Mutational analysis of a minibinder against a HicB-like antitoxin

The binder covered a surface of strands, adjoining loops and one helix on its target, a bacterial HicB-like antitoxin domain-containing protein. The strands presented a cluster of acidic side chains beside a patch of isoleucine, methionine and tyrosine, while the helix offered a mixture of charged and uncharged groups. All structures and effects on binding described here were computed by a predictive model, and none was measured.

Target sequence: MIKKSKQNKLLLSSLAVEFDREEDGRWIAEIRKLPGVMAYGATKREALQRVYAVALRTLADGVEEGKMFNPVSRLFGYEVAGR

Starting binder, 94 residues: SDEEEEVRRYVERAAPLVPPGFRAMFRRLARSFPEATLEVVRRRRGREPEEIQDAIEFAEEVLEEAEERGEASPAARRNFEEVIEAAREKKRRQ

Folding the sequences together gives this model.
């Protein structure tokens, strides 16, 4: 399916983290290529650490569901047979 | 596009109803799940967001639609639940 095919082309080694601020001064970290992966932190470093955790949990869920197999395989250096 | 503009208008009317410390995250909901958000906005045509309960229901419906579409992981959903709970707390104080 088209969305599944686009996820299979995702390159996990090049994911960018973007930062923003809430009106109350908290930091927001986001990885836009992983939809919904964002986190608050009182500092930039805290937000970064938390968004990494959200990203890892998201990838684990995706692998178990069969959605992220190819991009995760490439991260571990495993080539999927049947090019 | 006209649909992207419609979504943007809805979100910008709804965001001020959310507590100030959660508005940036609320706006990112629409950007994170653009197709789910569009579907929810379509369902709400003719019902502009006017009170905090409207923003709560909107966020809940976007997350439900995103999950139904396979777009939202459990980990990603958790982050937006904080926005929803903050809005519920503000409503209770009214």

In the starting model, binder helix 2 and the loop before it lay against the strands. Binder R23 formed a salt bridge with target E23, binder R28 with target D20 and E30, and binder R31 with target E30, while binder M25 rested on target M38 and Y40. The beginning of binder helix 5 met the target helix at R57 and D61. Each design was made from the best one so far, the current lead, and compared with it.

The first design combined M25K and A75E, and was predicted to stabilize binding. Binder K25 kept the methionine's contacts with target M38 and Y40, though not its backbone hydrogen bond to target E22. Binder A75 had only rested against target R57, whereas E75 formed a salt bridge with it, reached target V54 and made a backbone hydrogen bond to target D61. Binder S73 meanwhile lost contact with target T58. Both new charges plausibly complemented their surroundings, but their contributions could not be separated here. Both mutations were carried forward.

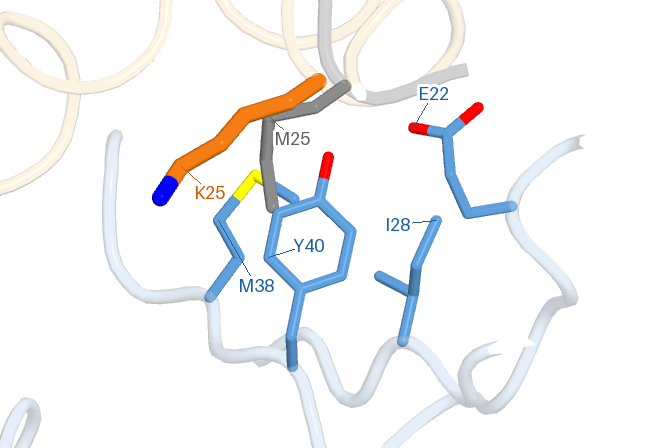
Binder mutation M25K, with the old side chain in gray, the new one in orange and target E22, I28, M38 and Y40 in blue. Dashes in these pictures mark polar contacts in a single prediction; the text counts only contacts that most of the models share.

With K25T, the predicted hold of the binder on the target loosened sharply. The lysine had lain across target M38 and Y40, but the threonine design could not be placed on the target with confidence. A short side chain that branches next to the backbone may be unable to span this patch. K25 was retained.

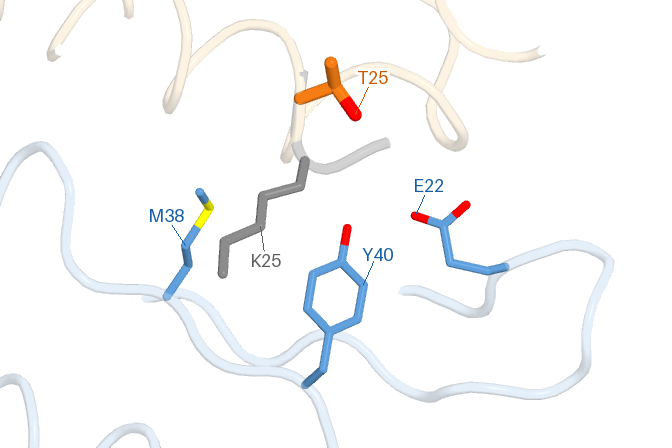
Binder mutation K25T beside target E22, M38 and Y40.

With R23M in place, computed binding was far weaker than for the current lead. Binder R23 had made a backbone hydrogen bond to target E22 and a salt bridge with target E23, and no reliable complex emerged after the substitution. Methionine preserves much of arginine's length but none of its charge, which suggested that the charge mattered at this acidic loop. The mutation was discarded.

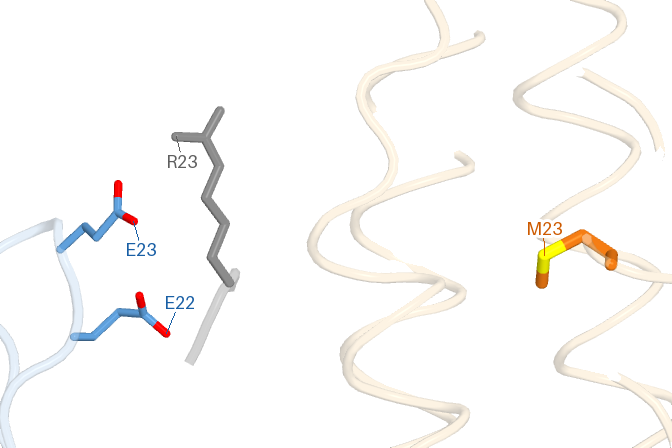
Binder mutation R23M, overlaid on the earlier design's pose, with target E22 and E23.

With S32A, the binder was expected to bind the target more avidly. Binder S32 had touched target P35 and hydrogen-bonded to the backbone of target G36, and alanine kept only the proline contact. Elsewhere, binder K25 gained contact with target I28 and a backbone hydrogen bond to target E22, and binder R28 gained a salt bridge with target E18, although binder G70 and P74 lost contacts. Alanine favors helices and suits a nonpolar proline ring, so it may have seated helix 2 better. This design became the current lead.

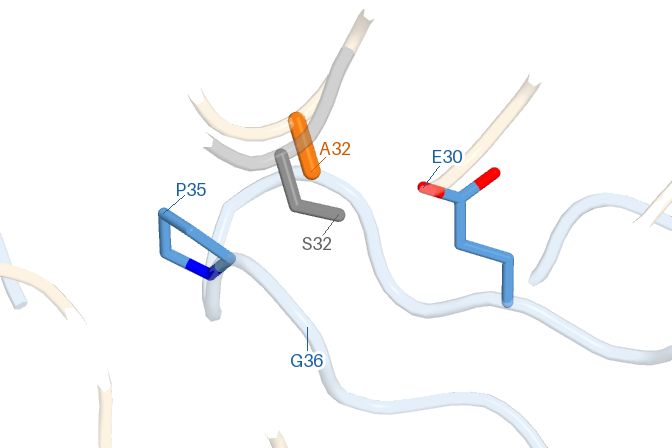
Binder mutation S32A near target E30, P35 and G36.

The pairing of K25V and E75W was predicted to be strongly destabilizing for binding. Binder K25 had covered target I28, M38 and Y40, and binder E75 had paired with target R57, but the double mutant had no dependable binding position. Valine is short and branched, and tryptophan replaces a complementary charge with bulk, so either or both could have been responsible. Neither was kept.

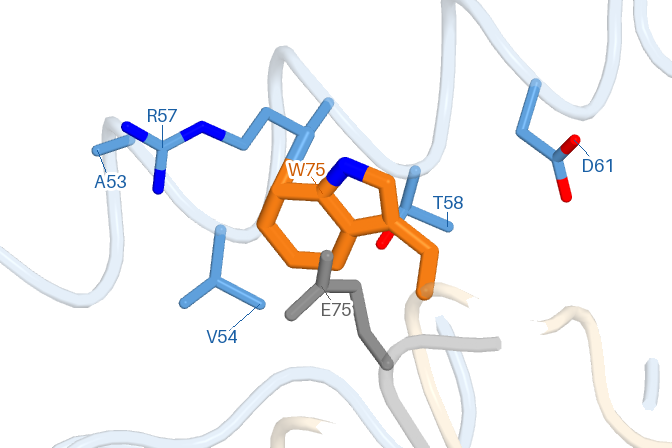
Binder mutation E75W with target A53, V54, R57, T58 and D61.

With P20N, the binder's modelled hold on the target became much looser. Binder P20 had only grazed target E22, E23 and D24, yet the asparagine design yielded no trustworthy placement. Such marginal contacts did not explain the loss. Proline restricts the backbone and may have held the loop in a shape that presented the following residues to the target. The current lead was unchanged.

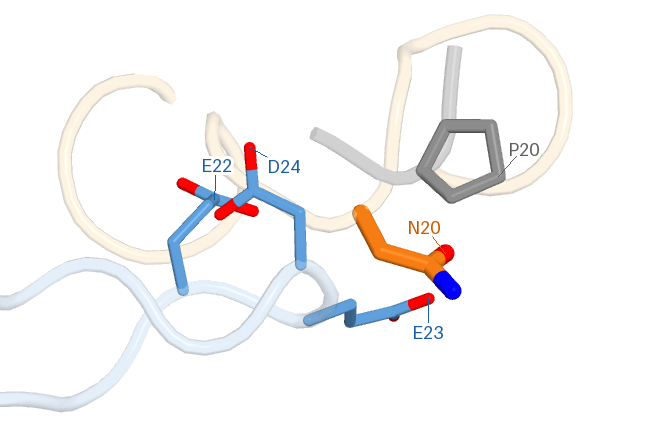
Binder mutation P20N, superimposed on the earlier design's pose, with target E22, E23 and D24.

With A14L in place, predicted binding was stronger than for the current lead. Neither residue at this position in binder helix 1 made steady contact with the target. New contacts appeared elsewhere, between binder P20 and target E23, binder G70 and target K67, and binder E82 and target Y40. The effect was presumably indirect, perhaps through better packing within the binder. A14L joined M25K, A75E and S32A in the current lead.

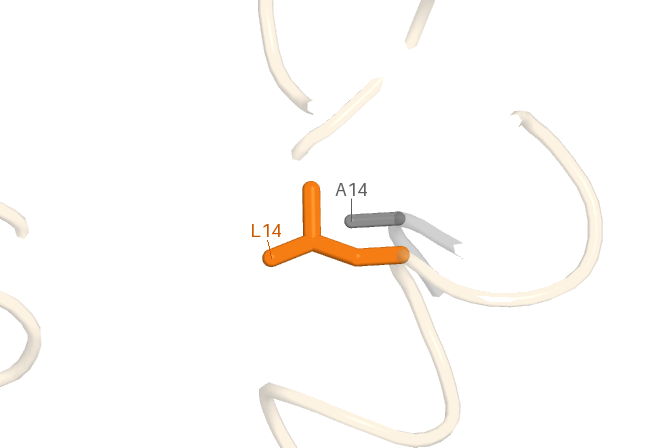
Binder mutation A14L, with no target residue close enough to be drawn.

With R28N, the binder was expected to bind far less avidly. Binder R28, in helix 2, had formed salt bridges with target E18, D20 and E30 while lying against target M38. Asparagine offered only a hydrogen bond to E30 and the M38 contact, and the binder shifted, with its A24 and K25 losing contacts to target E22. A short, neutral side chain apparently could not engage the whole acidic cluster. R28 was retained.

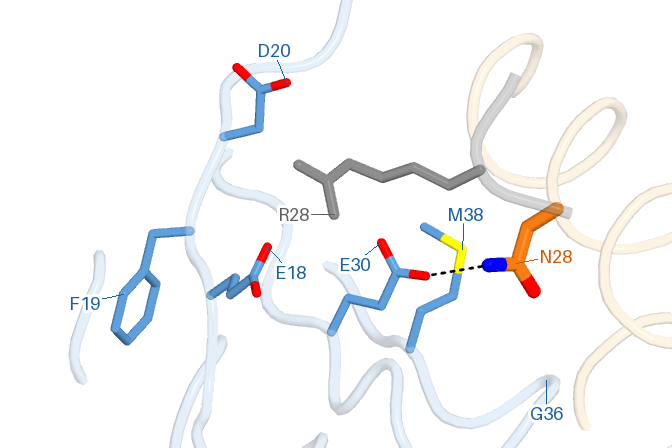
Binder mutation R28N among target E18, D20, E30 and M38.

The mutation R23V was computed to destabilize binding severely. In place of a complex with a salt bridge from binder R23 to target E23, the model gave no convincing arrangement. Valine and methionine differ in shape but both lack charge, so their similar outcomes supported a need for a positive side chain here. The design was set aside.

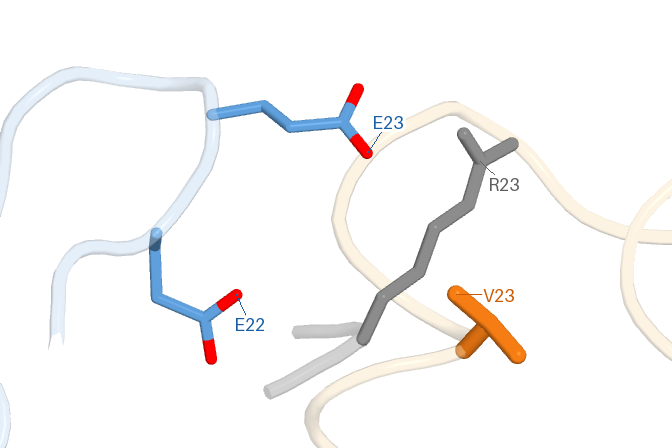
Binder mutation R23V, laid onto the earlier design's pose, with target E22 and E23.

With R31P, the predicted hold on the target loosened. Binder R31 had formed salt bridges with target E18 and E30, despite lying close to the like charge of target R32. Proline made no lasting target contact, and binder R28 lost its bridge to target E18 and came close to target R32. Both the lost charge pairs and proline's tendency to disturb a helix may have contributed. The mutation was not adopted.

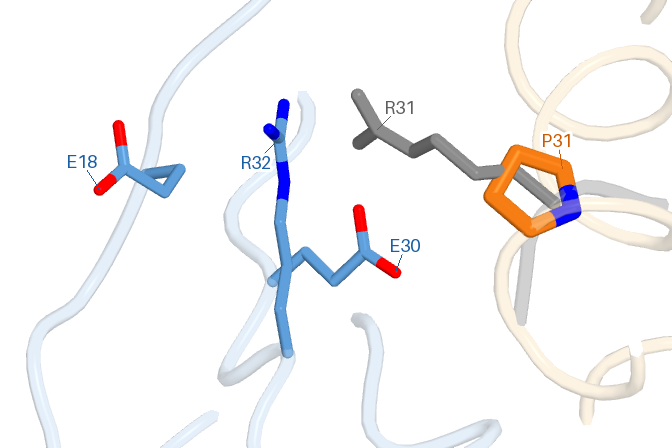
Binder mutation R31P with target E18, E30 and R32.

With F22H in place, modelled binding was about the same as for the current lead. Binder F22, in the loop before helix 2, had contacted target R26 and Y40 and made a backbone hydrogen bond to target E22. Histidine retained only the Y40 contact, suggesting that the others were dispensable. The current lead kept F22.

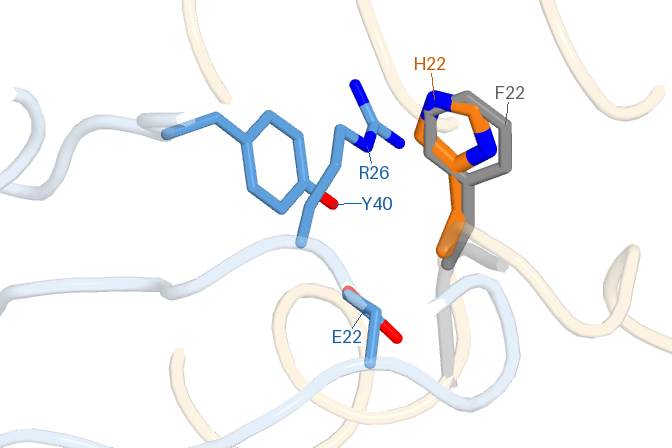
Binder mutation F22H beside target E22, R26 and Y40.

With K25F, the binder was predicted to bind much less avidly. Phenylalanine preserved the backbone hydrogen bond to target E22 and the contact with target M38, but lost target I28 and Y40. Binder G21 and F22 also came away from Y40, and new contacts by binder F80 and V83 did not compensate. A rigid ring seemed to fit poorly where a flexible chain had lain, and the design was dropped.

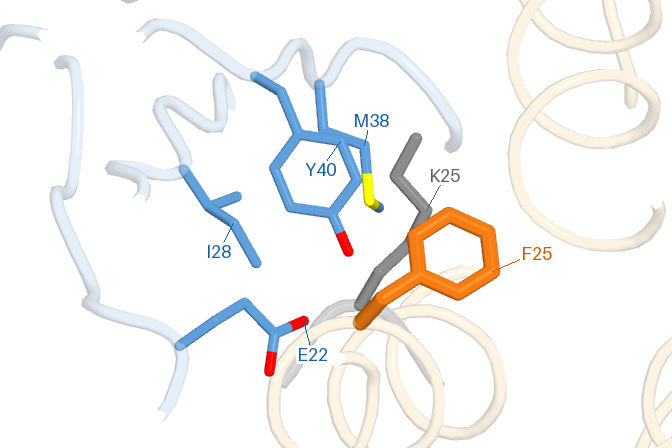
Binder mutation K25F with target E22, I28, M38 and Y40.

Together, K25M and E75A, which restored the starting residues at both positions, were predicted to destabilize binding. Binder M25 covered target I28, M38, A39 and Y40 but lacked the backbone hydrogen bond to target E22. Binder A75 still touched target R57, but gave up the salt bridge and the contact with target V54. The result mirrored the first design, again without separating the mutations. K25 and E75 stayed.

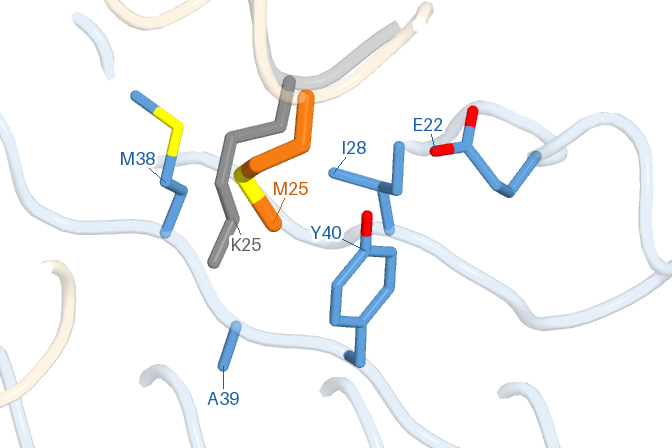
Binder mutation K25M with target E22, I28, M38, A39 and Y40.

With R28T and S73L, the computed hold of the binder slackened. Binder T28 touched target M38 but made none of the arginine's salt bridges. Binder S73, in the loop before helix 5, had only brushed target P35 and T58, whereas leucine lay against target D61, G62 and E65. The binder shifted, as it had with R28N. Loss of the arginine was a plausible cause, although the separate effect of L73 remained unknown. Neither mutation was carried forward.

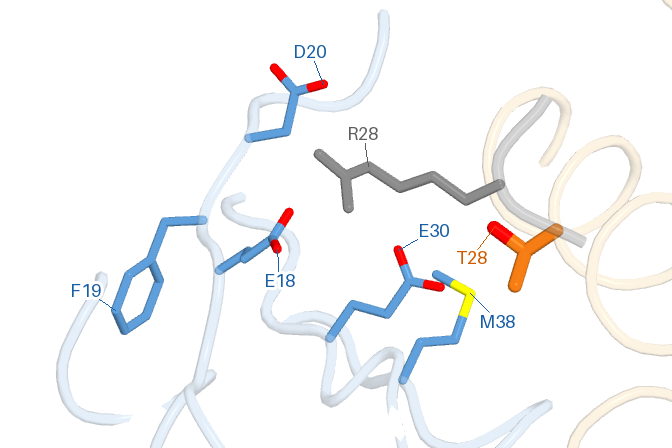
Binder mutation R28T near target E18, D20, E30 and M38.

With K25I in place, binding was predicted to be far weaker than for the current lead. Of the lysine's partners, isoleucine kept only target M38. Binder G21 and F22 lost their contacts with target Y40, and binder R23 lost its backbone hydrogen bond to target E22. As with threonine, branching near the backbone appeared ill suited to this site, and greater hydrophobicity was no remedy. The current lead stood.

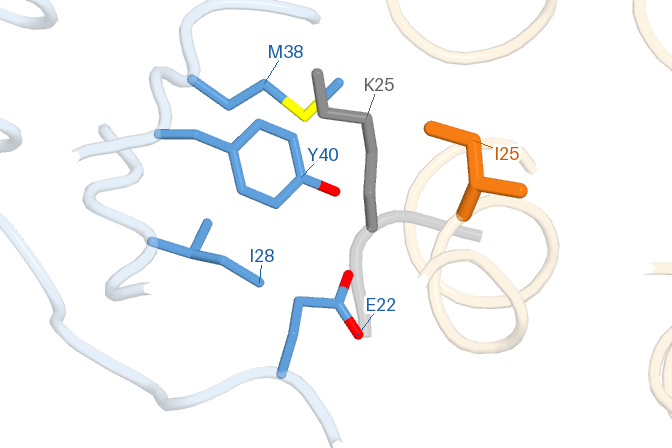
Binder mutation K25I beside target E22, I28, M38 and Y40.

With F22D, the binder was expected to bind about as avidly as before. Aspartate exchanged the ring's contacts with target R26 and Y40 for a salt bridge with R26, while binder G21 and E82 lost contact with Y40. The new charge pair may have offset these losses, or, as histidine also suggested, the position may simply be tolerant. F22 was again retained.

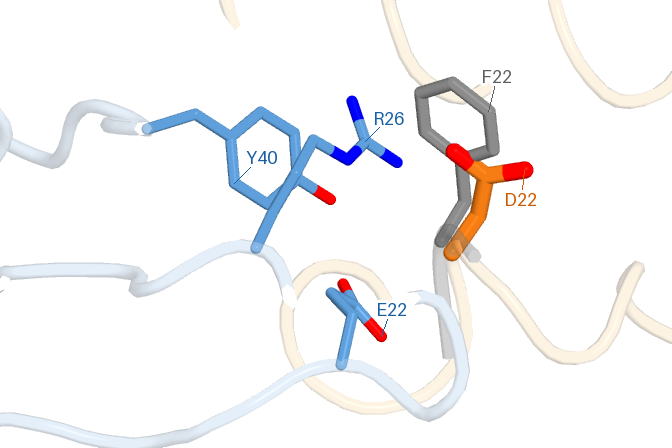
Binder mutation F22D with target E22, R26 and Y40.

On its own, K25M was computed to be destabilizing for binding. Methionine reproduced the lysine's contacts with target E22, I28, M38 and Y40, although binder G21 lost its backbone hydrogen bond to target Y40 and binder A32 lost contact with target P35. This design isolated an advantage for lysine that the residue's own contacts did not explain. A long, unbranched chain may account for methionine faring better than the branched or aromatic residues, with lysine adding attraction to the acidic surface nearby. K25 was kept.

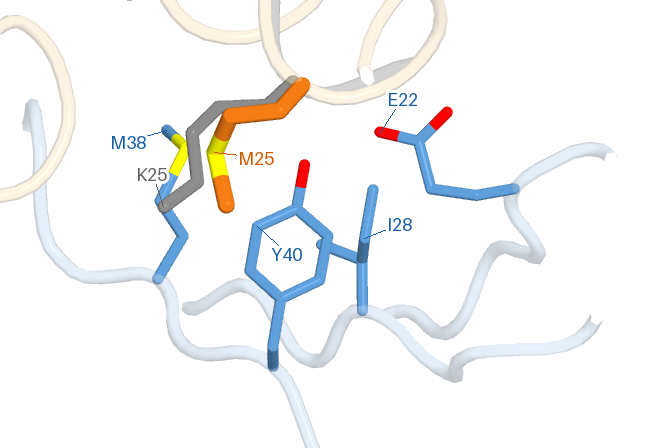
Binder mutation K25M beside target E22, I28, M38 and Y40.

The best design overall carried A14L, M25K, S32A and A75E. It was predicted to bind far better than the starting design, and its interface was modelled with confidence.

Final sequence: SDEEEEVRRYVERLAPLVPPGFRAKFRRLARAFPEATLEVVRRRRGREPEEIQDAIEFAEEVLEEAEERGEASPEARRNFEEVIEAAREKKRRQ

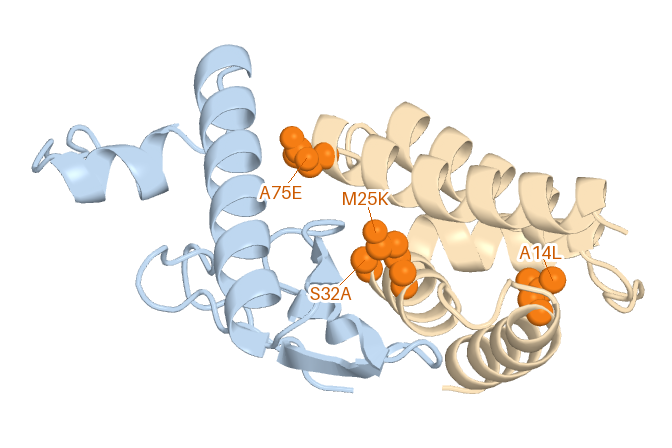
The whole final complex, with the target in pale blue, the binder in pale orange and the side chains that differ from the start as orange spheres.

Taken together, the predictions favored a binder helix that presents long, positive side chains to the target's acidic strands and loop. Binder R23 paired with target E23, binder R28 with target E18, D20 and E30, and binder R31 with target E18 and E30, while a flexible lysine at binder position 25 lay across target I28, M38 and Y40. Alanine was preferred to serine at binder position 32, against target P35, and leucine to alanine at binder position 14, away from the interface. Glutamate at binder position 75 complemented target R57, though its contribution was never isolated, and binder position 22 accepted phenylalanine, histidine or aspartate. The predictions disfavored neutral replacements for the binder's interface arginines, branched or aromatic residues at position 25, proline at position 31 in helix 2, and exchange of the loop proline at position 20 for asparagine.